Scientist: The target is an HRDC domain-containing protein from Epilithonimonas: MNSESELSEEEKIIYNKLKDWRADEAREAQLPAYIIFHNSHLMSIARHKPCTLDDLGNVTGIGKRKIEKFGIEIIEVLENA

The starting antibody Fv, numbered sequentially along each chain, is: VH: QVQLVQSGAEVKKPGESVKVSCKASGYTFTSYLTHWVRQAPGQGLEWMGWILLDEDEIQYNEKFKGRVTITADKSTSTAYMELSSLRSEDTAVYYCARDRGGLDYWGQGTTVTVSS VL: DIQMTQSPSSLSASVGDRVTITCKASQNIDDYLAWYQQKPGKAPKLLISSDNTLQSGVPSRFSGSGSGTDFTLTISSLQPEDFATYFCQQHYSPSATFGQGTKVEIK

Predicted structure:
């Protein structure tokens, strides 16, 4: 179980930027934010800092459908963090 | 106009199962979460689970592990909740509700009474 | 699971009183908390959605505040129709848990 308290200060900054991105996607889709991505998945992304779509695909719990739909945007968020 | 209409009251014996229906109208049923929430007499609200058809996702409250099954029929815009191995403490009003940043529309409730 | 603890469990108040109800989460839920009103024999009614938006048709005397773990529902001037039970609910995780409720009664 991933917990926010286990994130470093740098990882928390990345995680918060990912949550902001997710909030925008959720608002556009009119869905709960956790439907876009689970909090635990965003924490894992913040910890692993994947640089490519293939790297993102290796993060625990991230399926192919979500990578196809959001992968480029997630990499962009990480690059601009 | 958004509307959720539930099936009628049920009287059951311990060990039986109950299946409650929830017919949605006035919105794109498959695009929103439908929650199931129950309320025992004089008690608070207890979340049971939800279903989202567009993403093929279902979530259950672990308290009911193995006893609750949530399904839906896209062609009739109807959600279902089945609770098995009924106990007297399962006596409650069962609600379905649409999620749009909160449970903004609720069914009228279905009373399920479990008595020996 | 995220536990939601409301306080008080009940309160008595007079028409015109300012009423506050608190809800505490067992962990950070950002601002993903919704508030509901329920009258006897009826389904709950959404008052404030998880983006802290007052729902259409809900009087402006209702407001929500807080973030993280501590949240407050305020009724600035209690009206006769506000005597009801109030629930909070977190929308942070897929397991959408409710607080145990707060009953507001006429004093």
């Amino acid at each position: 179980m991933n917990s926010e308290s286990e994130l470093s200060e740098e990882e928390k900054i990345i995680y918060n930027k990912l949550k902001d991105w997710r909030a925008d996607e959720a608002r556009e889709a009119q869905l709960p934010a956790y439907i876009i991505f689970h909090n635990s998945h965003l924490m894992s992304i913040a910890r692993h800092k994947p640089c490519t779509l293939d790297d993102l695909g290796n993060v625990t719990g991230i399926g192919k459908r979500k990578i196809e739909k959001f992968g480029i945007e997630i990499i962009e968020v990480l690059e601009n963090a | 106009q958004v509307q959720l209409v539930q099936s009628g009251a049920e009287v059951k014996k311990p060990g039986e199962s109950v299946k409650v229906s929830c017919k949605a109208s006035g919105y794109t049923f498959t695009s929103y979460l439908t929650h199931w929430v129950r309320q025992a007499p004089g008690q608070g609200l207890e979340w049971m689970g939800w279903i989202l058809l567009d993403e093929d996702e279902i979530q259950y409250n672990e308290k009911f592990k193995g006893r609750v099954t949530i399904t839906a029929d896209k062609s009739t815009s109807t959600a279902y909740m089945e609770l098995s191995s009924l106990r007297s403490e399962d006596t409650a009003v069962y609600y379905c509700a649409r999620d749009r940043g909160g449970l903004d529309y609720w069914g009228q409730g279905t009373t399920v009474t479990v008595s020996s | 699971d995220i536990q939601m603890t409301q306080s008080p469990s009940s309160l008595s108040a007079s028409v015109g009183d300012r009423v506050t109800i608190t809800c505490k989460a067992s962990q950070n839920i950002d601002d993903y908390l919704a508030w509901y009103q329920q009258k006897p024999g009826k389904a709950p009614k959404l008052l404030i959605s998880s983006d802290n938006t007052l729902q259409s048709g809900v009087p402006s005397r209702f407001s929500g505040s807080g973030s993280g773990t501590d949240f407050t529902l305020t009724i600035s001037s209690l009206q006769p129709e506000d005597f009801a039970t109030y629930f909070c609910q977190q929308h942070y995780s897929p397991s959408a848990t409710f607080g145990q409720g707060t009953k507001v009664e006429i004093k």

Colleague: Every structure and binding verdict here is a prediction from a modeled interface, not a measurement.

Scientist: Choose one label for VH Tyr32→Phe with VL Pro94→Lys: beneficial, detrimental, or neutral.

Colleague: Detrimental, by prediction, so the starting design remains the parent, the best so far. In it, VH Tyr32 in CDR-H1 grazes target Gln30, and VL Pro94 in CDR-L3 rests against target Tyr34. The variant has no reliable pose, so its contacts are unknown. A flexible, charged lysine may suit that aromatic ring less than proline does, but either swap could be responsible.

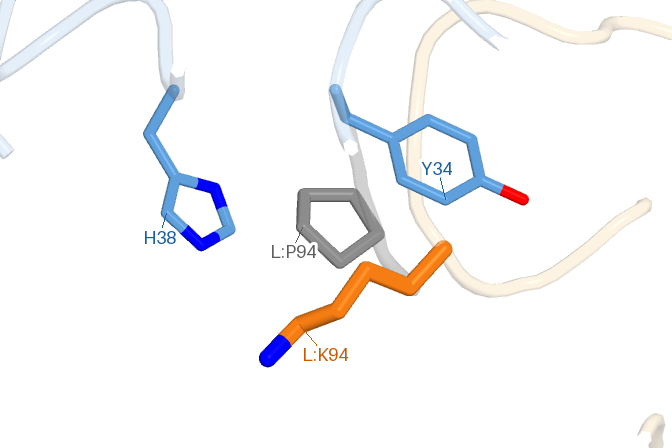
VL Pro94→Lys beside target Tyr34 and His38, with the old side chain gray, the new one orange and target residues blue. The close-ups each come from a single predicted structure, whose polar contacts are dashed; the text follows the consensus of the predictions, so the two can differ.

Scientist: Any binding benefit from VH Arg100→Gln with VL Pro94→His?

Colleague: None. The pair is a predicted liability, and the parent stays. VH Arg100 in CDR-H3 lies against target Gln30; glutamine shortens that side chain and removes its charge. Histidine replaces the proline next to target Tyr34 and may loosen CDR-L3. With the variant's placement uncertain, neither explanation is established.

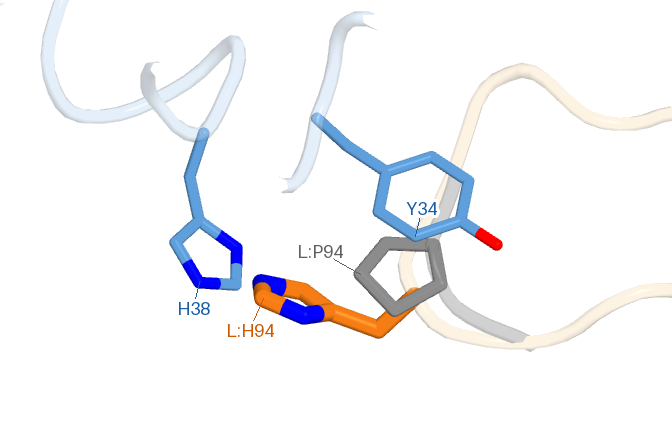
VL Pro94→His near target Tyr34 and His38, with the variant laid onto the parent's pose.

Scientist: Would VL Asp30→Phe with VL Tyr32→Asn be a step backward?

Colleague: Yes, predicted binding worsens, so both are dropped. In the parent's CDR-L1, Asp30 forms a salt bridge with target Lys19, and Tyr32 covers target Ala33. No dependable complex emerges, but phenylalanine cannot pair with a charge as aspartate does, and asparagine offers less packing surface. Either loss could matter.

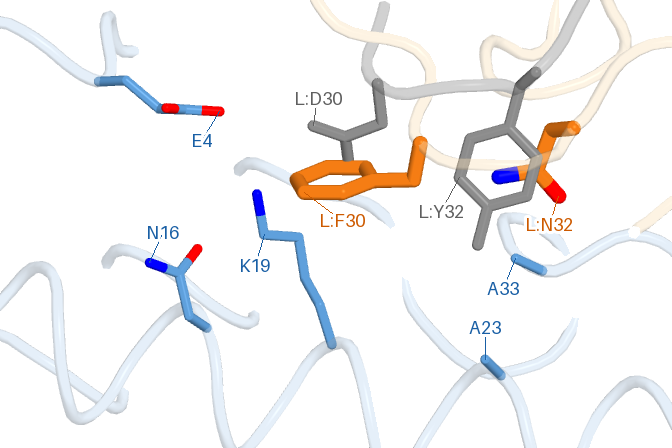
VL Asp30→Phe and Tyr32→Asn among target Glu4, Asn16, Lys19, Ala23 and Ala33.

Scientist: Is the VH Asp56→Gln variant worth synthesizing if my goal is tighter binding?

Colleague: Probably not; predicted binding looks about the same, and the parent stands. This CDR-H2 aspartate only brushes target Arg65, and glutamine makes no lasting contact. The charge at this position seems to contribute little.

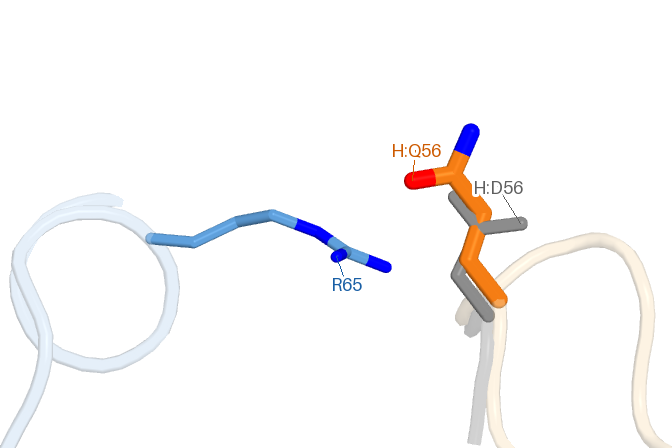
VH Asp56→Gln beside target Arg65.

Scientist: Which label fits VH Leu33→Ile with VL Asp30→Tyr: beneficial, detrimental, or neutral?

Colleague: Detrimental, as modeled, and neither is kept. VH Leu33 in CDR-H1 nestles against target Pro32 and Ile35. Isoleucine is also hydrophobic, but branches nearer the backbone and may fit differently. Tyrosine removes the charge that VL Asp30 offers target Lys19. The variant cannot be placed with confidence, so the cause stays open.

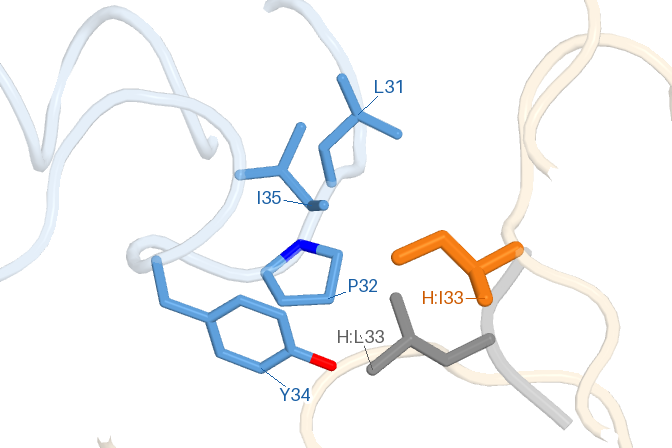
VH Leu33→Ile with target Leu31, Pro32, Tyr34 and Ile35.

Scientist: Any binding benefit from VL Asn28→Asp with VL Pro94→Ile?

Colleague: None. It's a computed liability, so the parent holds. Asn28 in CDR-L1 skims target Glu4, where an aspartate might be repelled. Isoleucine keeps a nonpolar group for target Tyr34 but lacks proline's backbone constraint. Both ideas are inferences from the parent, since the variant's binding geometry is unresolved.

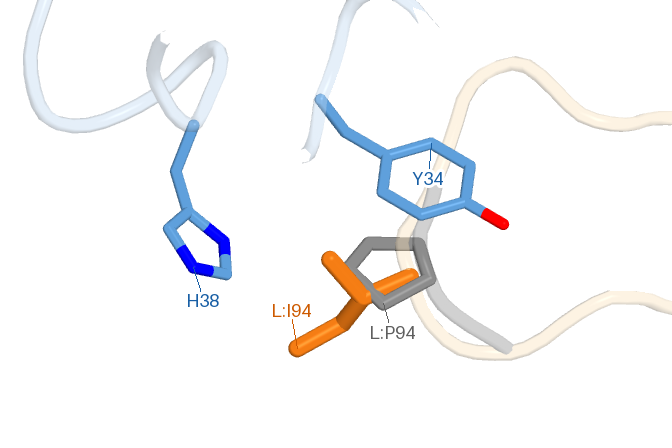
VL Pro94→Ile near target Tyr34 and His38, superimposed on the parent's pose.

Scientist: Would VH Tyr32→Asp with VL Asn28→Tyr set this binder back?

Colleague: Yes, modeled binding weakens, and the pair is discarded. The original residues make only glancing contact, VH Tyr32 with target Gln30 and VL Asn28 with target Glu4. The variant yields no trustworthy pose, and those light contacts don't explain the decline.

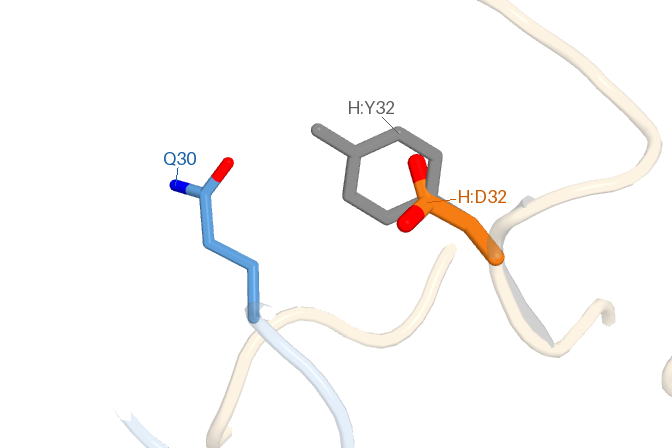
VH Tyr32→Asp near target Gln30, overlaid on the parent's pose.

Scientist: For tighter binding, is VH Ser31→Phe worth making?

Colleague: Probably not; computed binding is essentially level, so serine stays. Both side chains at this CDR-H1 position merely graze target Leu31. Extra hydrophobic bulk apparently earns nothing unless it settles against the target.

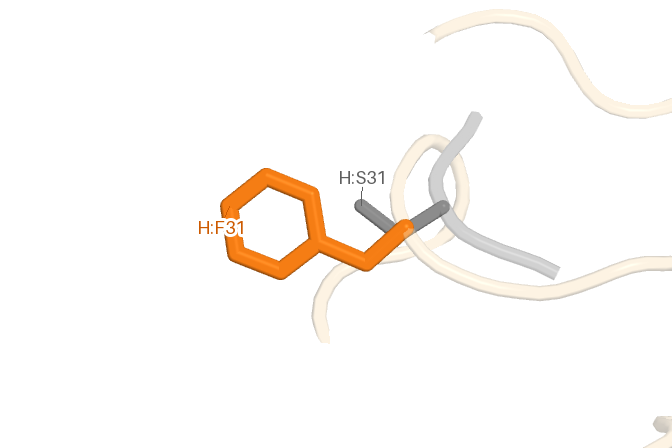
VH Ser31→Phe, with no target residue close enough to be drawn.

Scientist: Choose a label for VL Asp31→Trp with VL Tyr32→Trp: beneficial, detrimental, or neutral.

Colleague: Beneficial in the predictions, and this variant becomes the parent. In CDR-L1, Asp31 has no steady contact, whereas Trp31 just reaches target Ala23. Trp32 keeps tyrosine's contact with target Ala33 and also covers Ala23. Small alanines on helices leave room for broad rings, which may explain the gain, though neither swap can take sole credit.

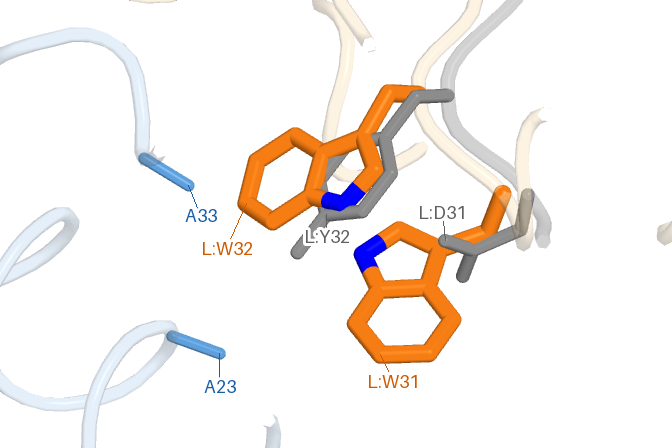
VL Asp31→Trp and Tyr32→Trp beside target Ala23 and Ala33.

Scientist: Any binding benefit from VH Leu52→Trp with the reversal VL Trp32→Tyr?

Colleague: Yes, a predicted benefit. Both enter the parent, which retains VL Trp31. VH Trp52 in CDR-H2 meets target Leu31 and Ile35 just as leucine does, perhaps covering that hydrophobic patch more fully. VL Tyr32 keeps target Ala33 but gives up Ala23, so tryptophan there is evidently dispensable. Elsewhere, VL Asp51 gains a salt bridge to target Arg27. These contributions can't be separated.

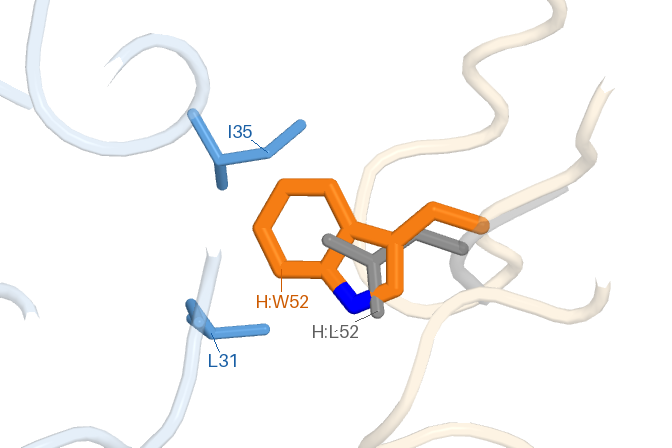
VH Leu52→Trp beside target Leu31 and Ile35.

Scientist: Would VH Leu33→Met with VH Glu55→Ser be a step backward?

Colleague: Yes, a large one in predicted binding, so the parent is unchanged. VH Leu33 now sits against target Pro32, Tyr34 and Ile35, while Glu55 in CDR-H2 lies along target Arg65 and forms a salt bridge with it. The variant finds no convincing pose. Methionine may fit the patch less snugly, and serine cannot supply the charge, but their shares of the damage are unknown.

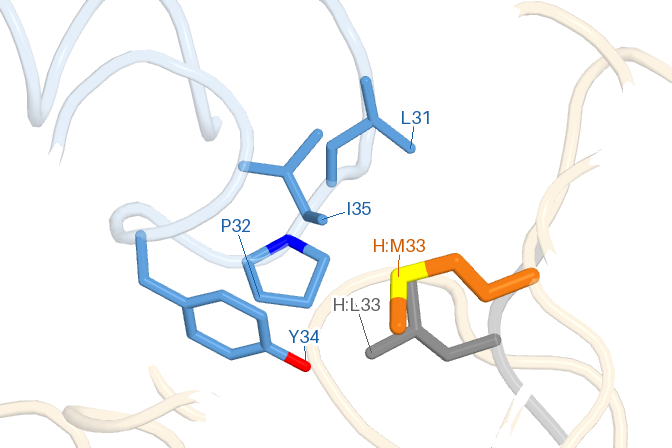
VH Leu33→Met with target Leu31, Pro32, Tyr34 and Ile35.

Scientist: Is VH Trp50→Tyr with VL Pro94→Val worth synthesizing for tighter binding?

Colleague: No, it's expected to bind far worse, and neither swap carries forward. Trp50 in CDR-H2 hydrogen-bonds to target Tyr34 and presses against both it and Ile35. VL Pro94 meets that same tyrosine. The new contacts can't be read reliably, but altering both partners plausibly disrupts the seat for target Tyr34.

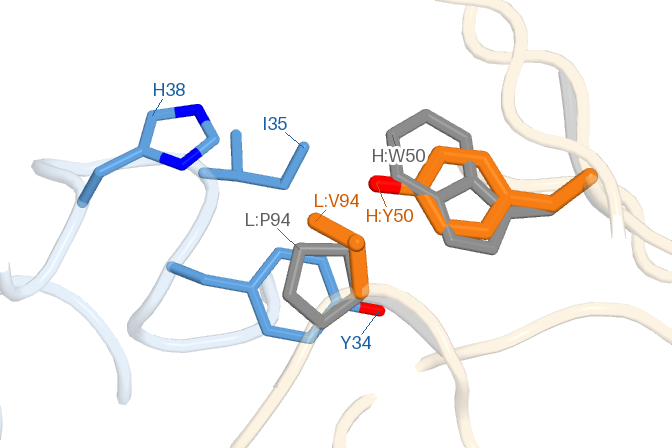
VH Trp50→Tyr and VL Pro94→Val near target Tyr34, Ile35 and His38, laid onto the parent's pose.

Scientist: Beneficial, detrimental, or neutral: which is VL Ser93→Glu?

Colleague: Beneficial, as computed, making it the new parent. In CDR-L3, serine brushes target Tyr34, while glutamate lightly touches both Tyr34 and Asn39. Neighboring VL Tyr92 gains a hydrogen bond to target Glu4 and loses one to Asn39, and the bridge from VL Asp51 to target Arg27 disappears. The gain belongs to this single swap, though these mixed changes don't clearly explain it.

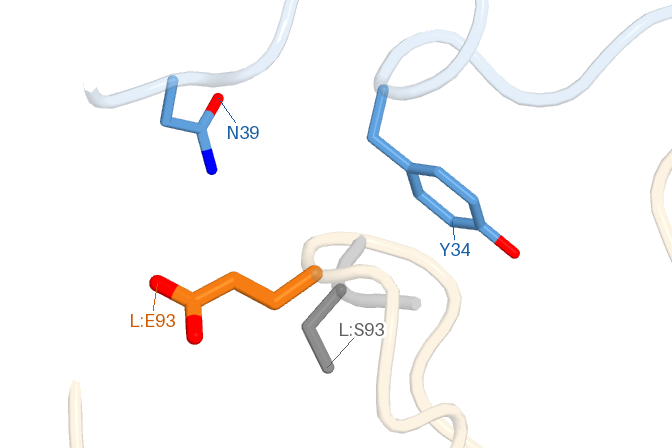
VL Ser93→Glu beside target Tyr34 and Asn39.

Scientist: Any binding benefit from VH Arg100→Gly with VL Glu93→Ser?

Colleague: None. It's a severe predicted liability, and the parent keeps both residues. VH Arg100 lies against target Gln30 and hydrogen-bonds to it; glycine removes the side chain and may make CDR-H3 floppier. Serine undoes the favorable glutamate near target Tyr34 and Asn39. The variant's pose is uncertain, but the size of the drop suggests that losing arginine adds to that reversal's cost.

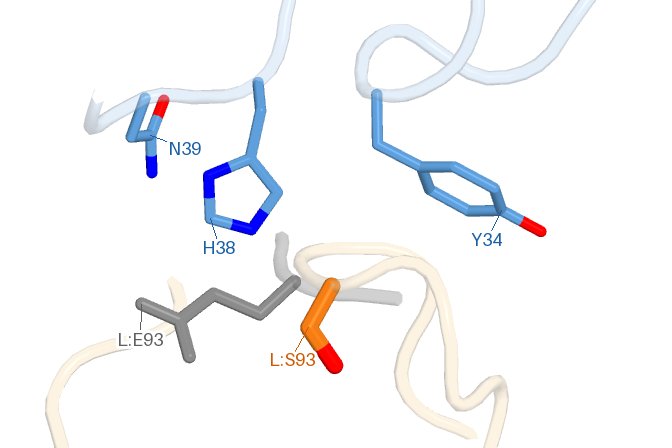
VL Glu93→Ser with target Tyr34, His38 and Asn39.

Scientist: Would VH Asp99→His with VL Tyr92→Phe be a step backward?

Colleague: No, a predicted step forward, and both are kept. In CDR-H3, Asp99 only skims target Gln30, Pro32 and Tyr34, whereas histidine settles against Pro32. In CDR-L3, Phe92 gives up tyrosine's hydrogen bonds to target Glu4, Tyr15 and Lys19, but preserves the packing and backbone hydrogen bond with Asn39. A ring may suit the target's proline better than a carboxylate does, and the lost bonds may offer little over bonds to water. One swap could also be masking a cost of the other.

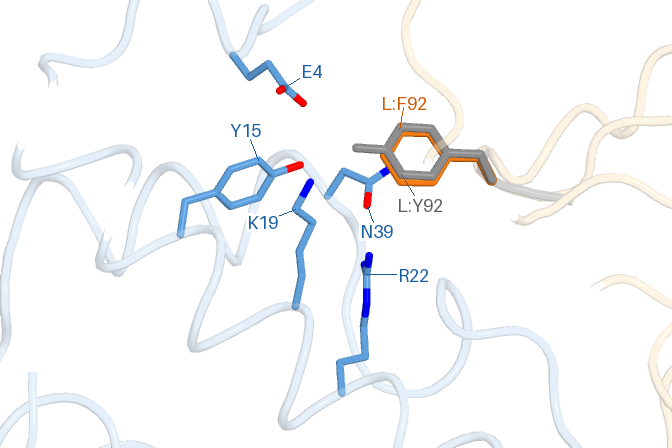
VL Tyr92→Phe among target Glu4, Tyr15, Lys19, Arg22 and Asn39.

Scientist: Which design comes out best overall?

Colleague: That last variant, with a confidently modeled interface and far better predicted binding than the start. It carries VH Leu52→Trp and Asp99→His, plus VL Asp31→Trp, Tyr92→Phe and Ser93→Glu: VH: QVQLVQSGAEVKKPGESVKVSCKASGYTFTSYLTHWVRQAPGQGLEWMGWIWLDEDEIQYNEKFKGRVTITADKSTSTAYMELSSLRSEDTAVYYCARHRGGLDYWGQGTTVTVSS VL: DIQMTQSPSSLSASVGDRVTITCKASQNIDWYLAWYQQKPGKAPKLLISSDNTLQSGVPSRFSGSGSGTDFTLTISSLQPEDFATYFCQQHFEPSATFGQGTKVEIK

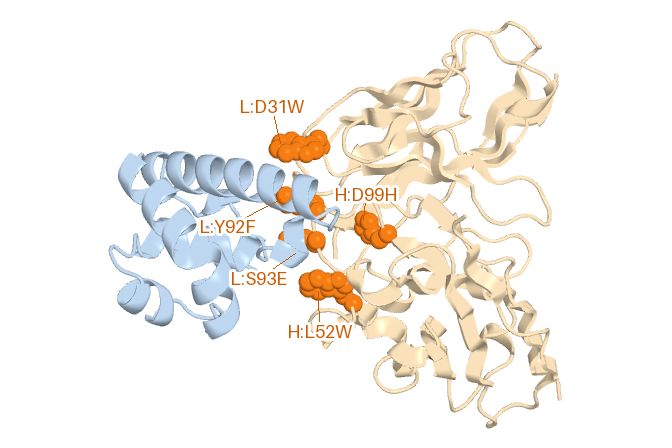
The whole final complex, with the target pale blue, the binder pale orange and side chains that differ from the start as orange spheres.

Scientist: So what does this target want from a binder?

Colleague: The predictions favor nonpolar and aromatic side chains around the target's stretch from Leu31 to Ile35. VH Leu33 meets Pro32, Tyr34 and Ile35 there; VH Trp50 holds Tyr34 and Ile35; VH Trp52 covers Leu31 and Ile35; and VH His99 rests on Pro32. VL Tyr32 and Pro94 complete the cover at target Ala33 and Tyr34, respectively.

Around that core, they favor matched polar partners. Acidic VH Glu55 pairs with target Arg65, and VL Asp30 with target Lys19. Hydrogen bonds link VH Tyr32 and Arg100 to target Gln30, VL Asn28 to target Glu4, and VL Glu93 to target Asn39, where VL Phe92 adds packing and a backbone hydrogen bond.

They argue against removing those salt bridges, shrinking VH Arg100, or replacing VH Leu33, VH Trp50 or VL Pro94, although every such warning comes from paired swaps. The fringe swaps at VH Ser31 and Asp56 make little predicted difference. Added bulk looks most promising where a ring can lie against the target's nonpolar surface.